# A nanobody against toluene monooxygenase

A tryptophan on one of the target's strands marks this site, alongside leucines, prolines, an isoleucine and a charged arginine. The target is a toluene monooxygenase sequence from Pseudomonadota, and the binder is a nanobody.

Target sequence: MALFPIIGRFEGDFVPHLCPVDTDDTMPVIAEKVAVHSVARRVPPNPDAQGYEVLVDGEVIAEDRTLGELNLAPLYWVDVRWKRA

Starting binder: QVKLEESGGGLVQAGGSLRLSCAASERSFSINPMAWFRQAPGAEREFVAVISWDGDITYYADSVKGRFTISRDNAKVTVYLQMNNLKREDTAVYFCAVLAAPRSGSSSRGYTYWGQGTQVTVSS

Computed backbone of the complex, before any changes:
């Protein structure tokens, strides 16, 4: 359980954000830590969305995976978007 | 073409201090995280420190925590690394990096832009 720096980008926001996260964080927790920098700022809220998706290297990551299981290098790019209905 | 210009490296005795600077050629980088990495001879490039675009969030590698301080001046689009209590293990080429996302809406991955590096040598 350690803080780990990722570069988070929410779909529709062109500003990448430094997001220290916990290696034990699951994908929904990581998604929220990224989203807080973008949603209701450069990205409008989406009341119809059914949550978020987290993508690494273009691949959606299963929600029960933790950050530590991904073995990412520091400052790795992590994308987040609204889950598709 | 993006350019990152590092300066401030040199030879210093153990226990001494140096301050590195890195100026970015693109003003748009004032909204991006900026970071320092280093590479010792025969080793892989390793993360040193990163600072958020507005300066509110910083993160350091365990090996430098408490000794190094990252800061930035967005009016000059410049990131700094204040290095105190230098050790022989800190000897490396130090690289400035900007973590940018140049494509709007395209889903392409972001890019890391690198400087050419500045040598720091700590004599024991």
């Amino acid at each position: 359980m350690a803080l780990f720096p990722i570069i988070g980008r929410f779909e529709g926001d062109f500003v990448p954000h430094l997001c220290p996260v916990d290696t034990d964080d699951t994908m929904p927790v990581i998604a929220e830590k990224v989203a807080v920098h973008s949603v209701a700022r450069r990205v409008p809220p989406n009341p119809d969305a059914q949550g978020y998706e987290v993508l690494v290297d273009g691949e959606v990551i299963a929600e029960d995976r933790t950050l530590g299981e991904l073995n990412l290098a520091p400052l790795y790019w992590v994308d987040v978007r609204w889950k598709r209905a | 073409q993006v350019k990152l210009e590092e300066s401030g490296g040199g030879l210093v005795q153990a226990g001494g201090s140096l301050r590195l600077s890195c100026a970015a050629s693109e003003r748009s980088f004032s909204i991006n995280p900026m970071a320092w990495f280093r590479q010792a001879p025969g080793a892989e490039r390793e993360f040193v420190a990163v600072i958020s675009w507005d300066g509110d969030i910083t993160y350091y590698a365990d090996s430098v925590k408490g000794r190094f301080t990252i800061s930035r001046d967005n009016a000059k689009v410049t990131v700094y690394l204040q290095m105190n209590n230098l050790k022989r293990e800190d000897t490396a080429v130090y690289f400035c990096a900007v973590l940018a996302a140049p494509r709007s809406g395209s889903s392409s991955r972001g890019y890391t832009y690198w400087g050419q590096g500045t040598q720091v040598t700590v004599s024991s």

Numbering runs sequentially along each chain, with no antibody scheme. Every structure and binding outcome here is a computer prediction, not a measurement. All edits are to the binder, and each mutant is made from, and compared with, the best design so far.

## CDR1 and CDR2 across the target's strands

Do P33->M and S52->N favour binding or disfavour it? They are predicted to disfavour it. Beforehand, P33 in CDR1 rests on target I7 and P16, and S52 in CDR2 lies against target L18. The mutant cannot be placed reliably, so its contacts are unknown. Trading a compact, rigid proline for flexible methionine may loosen the fit, but the two edits cannot be separated.

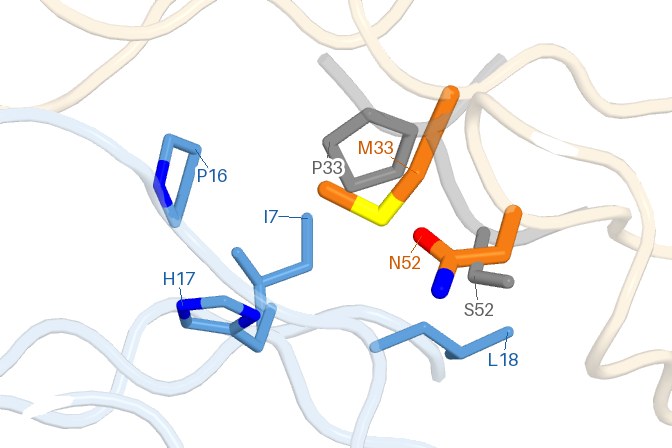
P33->M and S52->N near target I7, P16, H17 and L18, with old side chains gray, new ones orange and target residues blue. In every panel, a dashed line is a polar contact in that particular model; the description keeps to bonds found in a majority of the models.

Are N32->A, V50->I and Y59->D expected to increase affinity for the target? No; a large decrease is expected. N32 only grazes target P16, while V50 touches target L18 and L75. Y59 covers target L3, F4 and P5 and hydrogen-bonds to the L3 backbone. No dependable pose emerges, but a short, charged aspartate seems a poor substitute for a ring on such a nonpolar surface.

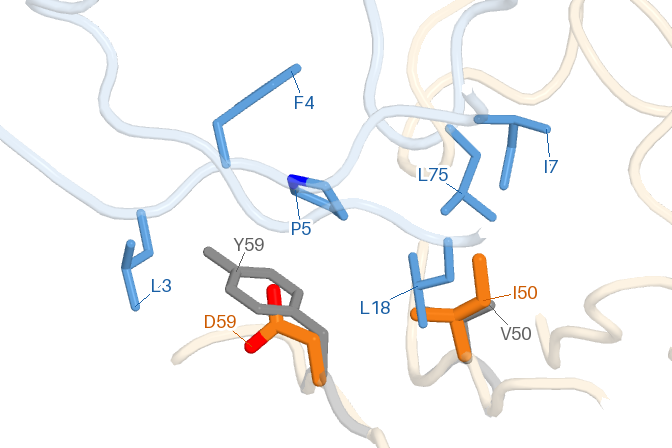
Y59->D and V50->I, laid onto the earlier pose, near target L3, F4, P5, L18 and L75.

How would binding shift if the binder took on V50->W, Y59->Q and A100->P? It would likely weaken sharply. A100 in CDR3 only brushes target P16 and W77, but the other two edits replace established contacts. The mutant's placement is uncertain. Tryptophan may crowd the target leucines that V50 meets, glutamine lacks the ring of Y59, and proline could distort CDR3.

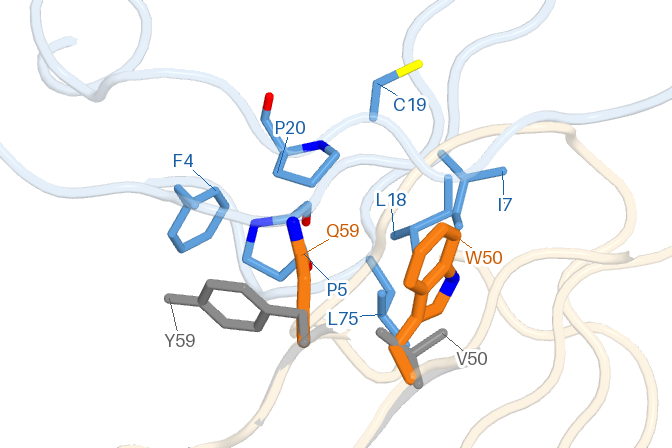
Y59->Q and V50->W, laid onto the earlier pose, near target F4, P5, L18 and L75.

## The surface around target W77 and L75

Does G110->Y favour binding or disfavour it? The prediction favours it, and this mutant becomes the best design so far. Glycine at this CDR3 position hardly reaches target W77, whereas tyrosine lies against target W77 and D79 and hydrogen-bonds to D79. Binder W53 also gains target V15. These additions apparently outweigh the loss of binder L99's contact with target W77 and binder R109's salt bridge to target D57.

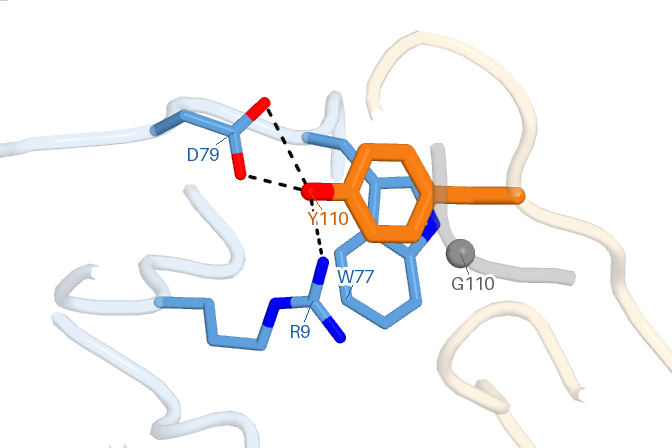
G110->Y near target R9, W77 and D79.

Are A35->K, S108->V and Y110->S expected to raise affinity? No; a steep drop is expected. A35 in CDR1 sits at the fringe of target L75, S108 in CDR3 has no stable partner, and Y110 holds the contacts just gained. With no trustworthy pose, the cause stays open. Lysine may put a charge into a nonpolar space, and serine cannot span what tyrosine covers.

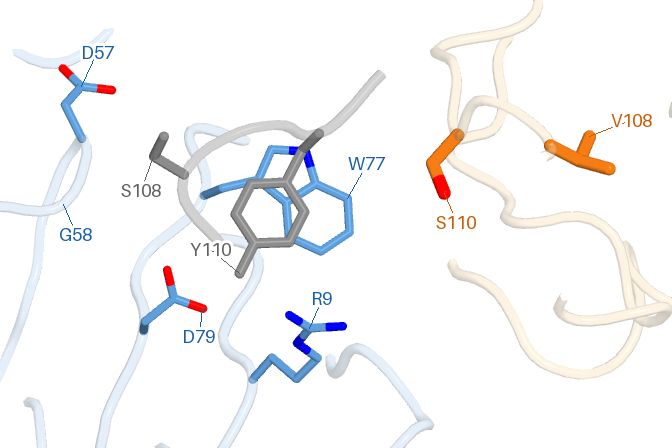
Y110->S and S108->V, laid onto the earlier pose, near target R9, W77 and D79.

How would binding shift with V50->I, S52->N and A100->V? It would likely weaken. I50 keeps target L18 and L75, and N52 adds target H17 and a hydrogen bond to the L18 backbone, while V100 loses alanine's faint touch on target W77. Elsewhere, binder P33 loses target I7, and framework residues F37 and F47 lose target L75 and P74 respectively. The new hydrogen bond seems not to repay that lost packing.

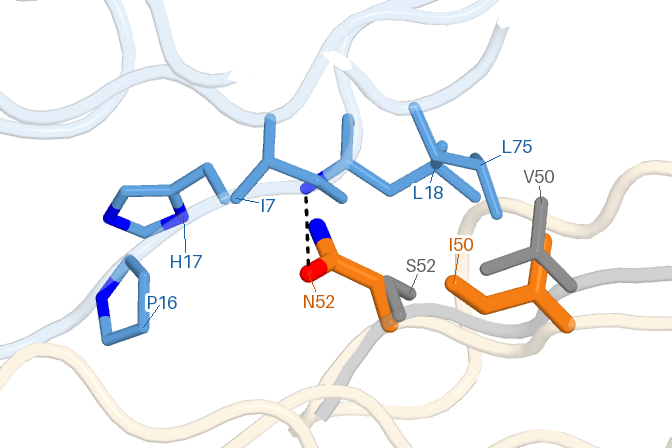
V50->I and S52->N near target H17, L18 and L75.

Do W53->F, L99->D and A100->Y favour binding or disfavour it? They strongly disfavour it in the prediction. Before the edits, W53 in CDR2 meets target V15, L99 in CDR3 nestles against target I7 and L75, and A100 skims target W77. The mutant finds no convincing position. Burying aspartate among hydrophobic residues would be costly, though the other edits may contribute.

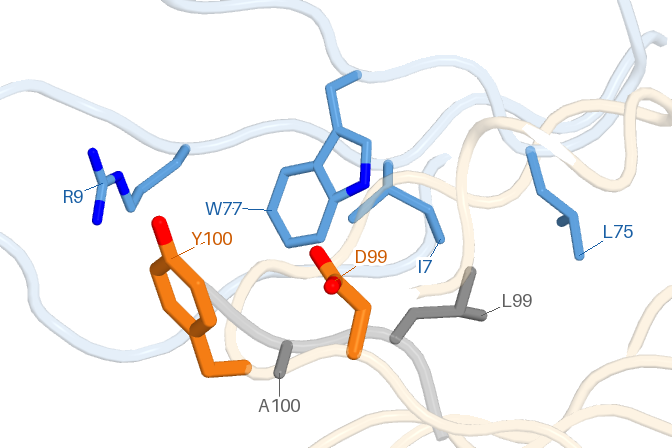
L99->D and A100->Y, laid onto the earlier pose, near target I7, L75 and W77.

Are V50->I and Y110->H expected to increase affinity? No; a decrease is expected, and the pose is unreliable. Isoleucine adds bulk where V50 meets target L18 and L75, while histidine shortens the ring that reaches target W77 and D79. Every mutant carrying I50 has fared worse, but always with other edits, so neither change can be singled out.

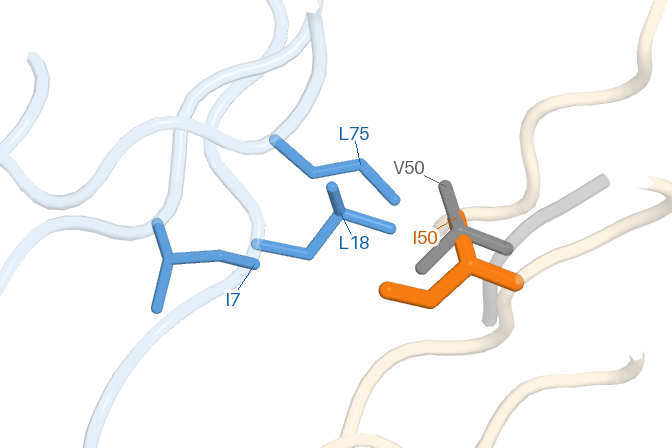
V50->I near target I7, L18 and L75.

How would binding shift if the binder took on L99->F and A101->V? It would probably strengthen, and both edits are carried forward. F99 keeps target I7 and L75 and also reaches W77. In the same loop, V101 extends alanine's contact with target R9 to F14 and P16. Binder P33 gains target H17 and L18, and binder S108 forms a backbone hydrogen bond with target R9, though binder W53 leaves target V15. The larger nonpolar pair plausibly fills the surface better.

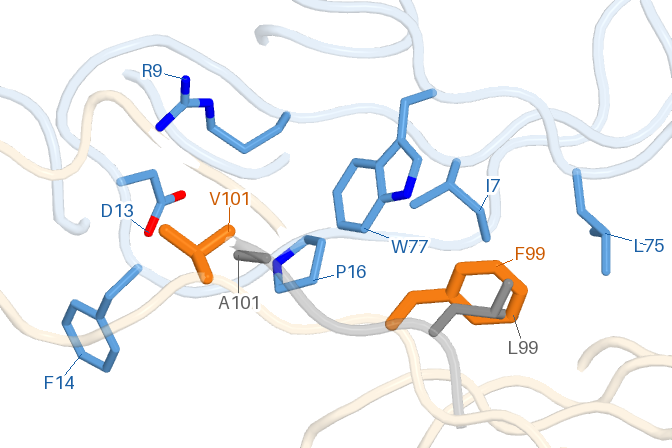
L99->F and A101->V near target I7, R9, F14, P16, L75 and W77.

Do P33->T, F99->V and Y110->I favour binding or disfavour it? They are predicted to disfavour it heavily. All three remove rings: P33 from target I7 and P16 through L18, F99 from target I7, L75 and W77, and Y110 from target W77 and D79. The new contacts cannot be determined, but the branched replacements may cover too little of this surface.

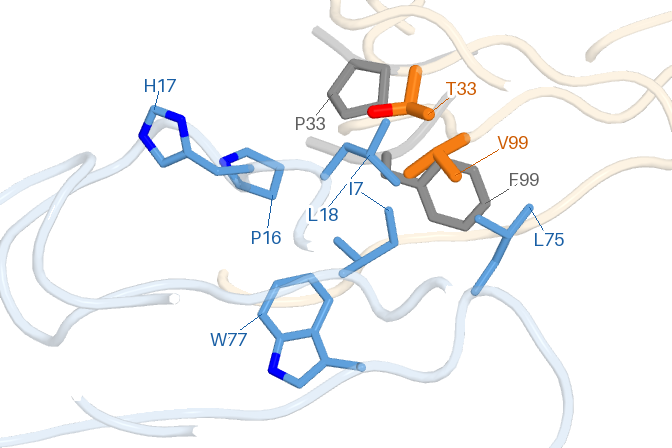
P33->T and F99->V near target I7, P16, L18, L75 and W77.

## Target R9 and the neighbouring loop

Are I31->L, S108->D and Y110->G expected to increase affinity? Yes, an increase is expected, making this the best design so far. D108 keeps the backbone hydrogen bond with target R9 and adds a salt bridge to it, a plausible source of the gain. L31 in CDR1, like isoleucine, only skirts the target loop at V15 and P16. G110 gives up the tyrosine's packing against target W77 and D79, and binder V101 loses target P16. The once helpful tyrosine is evidently dispensable in this combination.

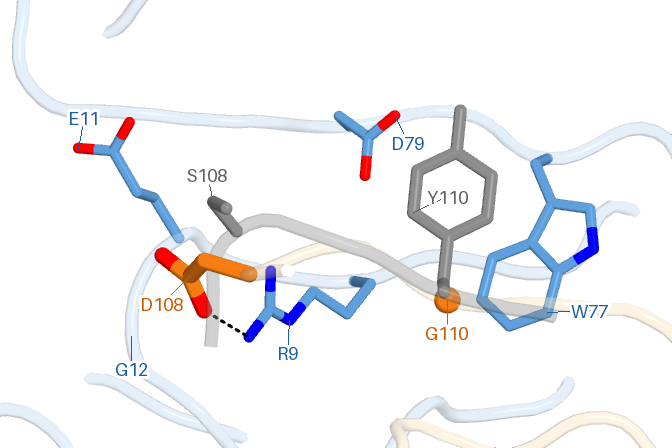
S108->D and Y110->G near target R9, W77 and D79.

How would binding shift with N32->D alone? It would probably not shift, and the edit is not kept. Aspartate grazes target P16 just as asparagine does, with no evident partner for its charge. Binder L31 gains target V15 while binder R103 loses target F14, perhaps an even trade.

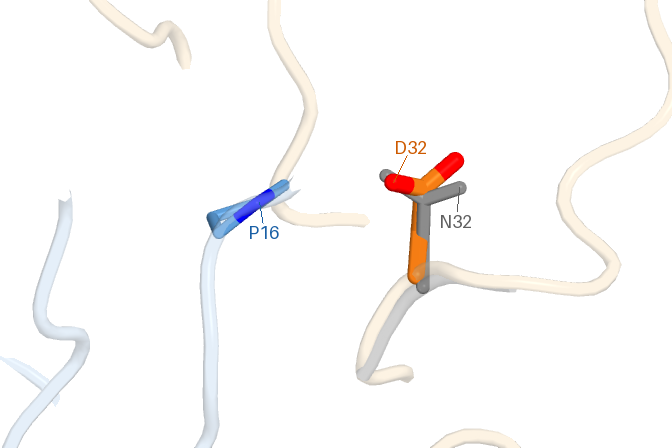
N32->D near target P16.

Do I57->T and V101->P favour binding or disfavour it? The prediction is firmly against them. In CDR2, the smaller, more polar T57 keeps target L18 but loses P20. P101 meets target P16 in place of R9 and F14. Binder P33 also loses target P16, and binder R103 loses target F14, suggesting a looser hold on the target loop.

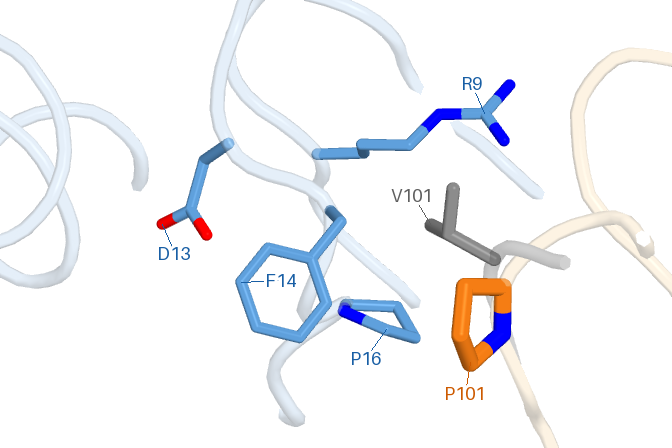
V101->P near target R9, D13, F14 and P16.

## Around target L18, P16 and I7

Are A35->L, I57->Y and Y59->I expected to raise affinity? No; a large decrease is expected, with no credible pose. Leucine adds bulk near target L75, and tyrosine adds bulk where I57 meets target L18 and P20. Isoleucine at 59 cannot reproduce the tyrosine's hydrogen bond to the target L3 backbone or its flat face against P5. Shape may matter here as much as hydrophobicity.

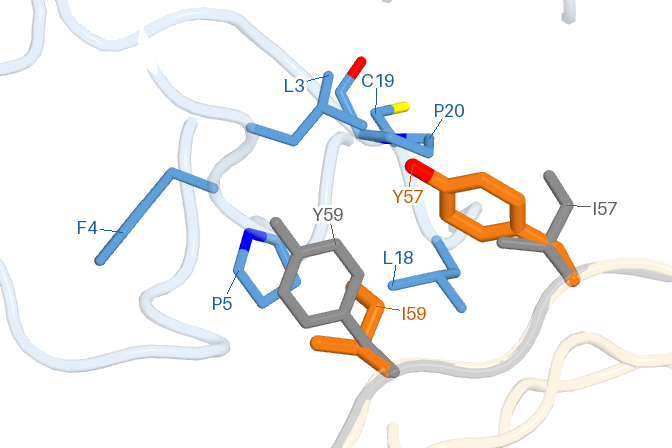
Y59->I and I57->Y, laid onto the earlier pose, near target L3, P5, L18 and P20.

How would binding shift if the binder took on P33->S and T112->S? It would likely weaken greatly. Where proline touches target I7, P16, H17 and L18, serine scarcely reaches L18. In CDR3, S112 loses threonine's hydrogen bond to target W77. Binder V101 picks up target P16 and W77, apparently too little to compensate.

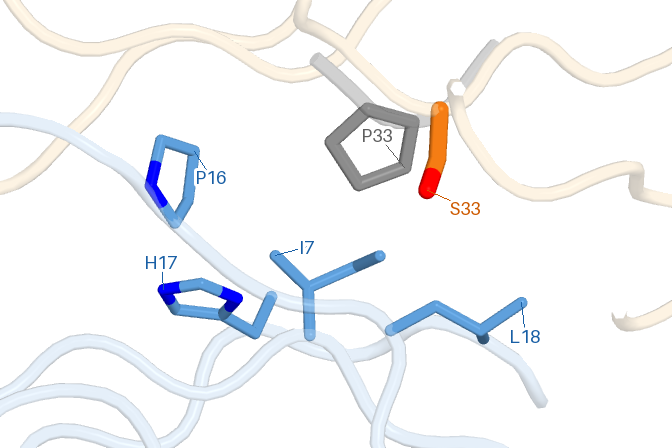
P33->S near target I7, P16, H17 and L18.

Do N32->D, P102->E and R109->G favour binding or disfavour it? They are predicted to favour it, and all are carried forward. D32 still grazes target P16. In CDR3, position 102 stays without a stable partner and position 109 stays marginal to target R9. Binder L31 gains target V15, and binder V101 gains target V15 and P16. Binder P33 loses target P16 and H17, and binder D108 loses its backbone hydrogen bond.

Since N32->D alone is neutral, the CDR3 edits probably matter. The contacts do not explain how, though less positive charge near target R9 or a more flexible loop could help.

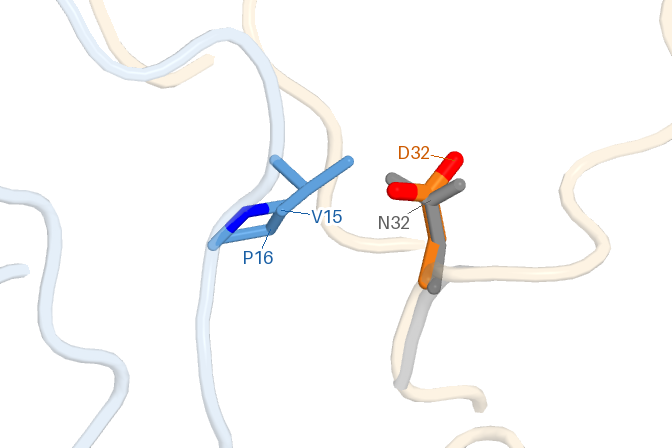
N32->D near target V15 and P16.

Are S52->R and F99->L expected to increase affinity? No; a marked decrease is expected. R52, like serine, only brushes target L18, and L99 still reaches target I7, L75 and W77. However, binder I57 loses target L18 and binder V101 loses target V15. Arginine may disturb its neighbours, or leucine may fill the space less fully than phenylalanine.

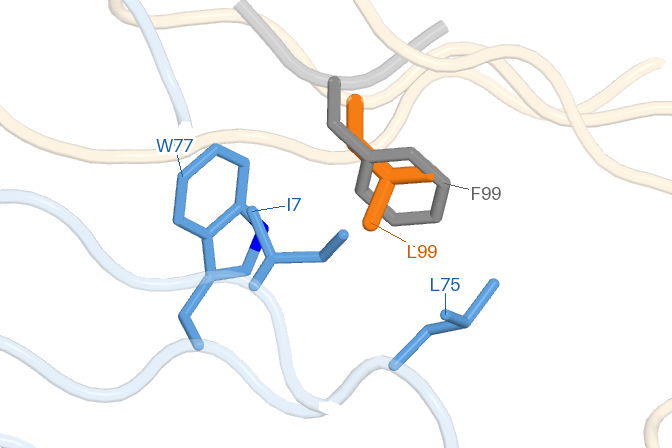
F99->L near target I7, L75 and W77.

## What the target wants

The best design overall carries I31->L, N32->D, L99->F, A101->V, P102->E, S108->D and R109->G, with position 110 back at glycine. It is predicted to bind far better than the starting design, with a confidently modelled interface.

Final binder: QVKLEESGGGLVQAGGSLRLSCAASERSFSLDPMAWFRQAPGAEREFVAVISWDGDITYYADSVKGRFTISRDNAKVTVYLQMNNLKREDTAVYFCAVFAVERSGSSDGGYTYWGQGTQVTVSS

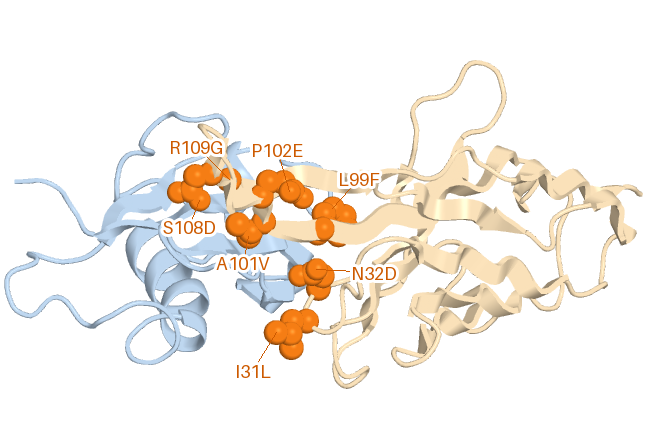
The final complex, with the target pale blue, the binder pale orange and side chains that differ from the start as orange spheres.

The predictions favour a closely fitted hydrophobic centre. Binder F99 spreads an aromatic ring over target I7, L75 and W77, and binder V101 sets a compact nonpolar group against target R9 and F14 through P16. Binder P33, V50 and I57 cover target L18, with P33 also reaching I7. Framework F37 and F47 cover target L75. At the edges, binder Y59 meets target P5 and P20, and binder L31 meets target V15.

Around that centre, they favour a few well-placed polar groups: an acid at binder 108 for target R9, and threonine at 112 to hydrogen-bond with target W77. Binder R103 contacts target G12 and F14, although its charge lies close to that of target R9. Tyrosine at 110 helps in one setting but is not required.

The predictions argue against replacing binder P33 or Y59, enlarging positions 35, 50 or 52, and putting a small or charged side chain at 99. Each of these appears only alongside other edits, so they are cautions about combinations more than rules for single positions.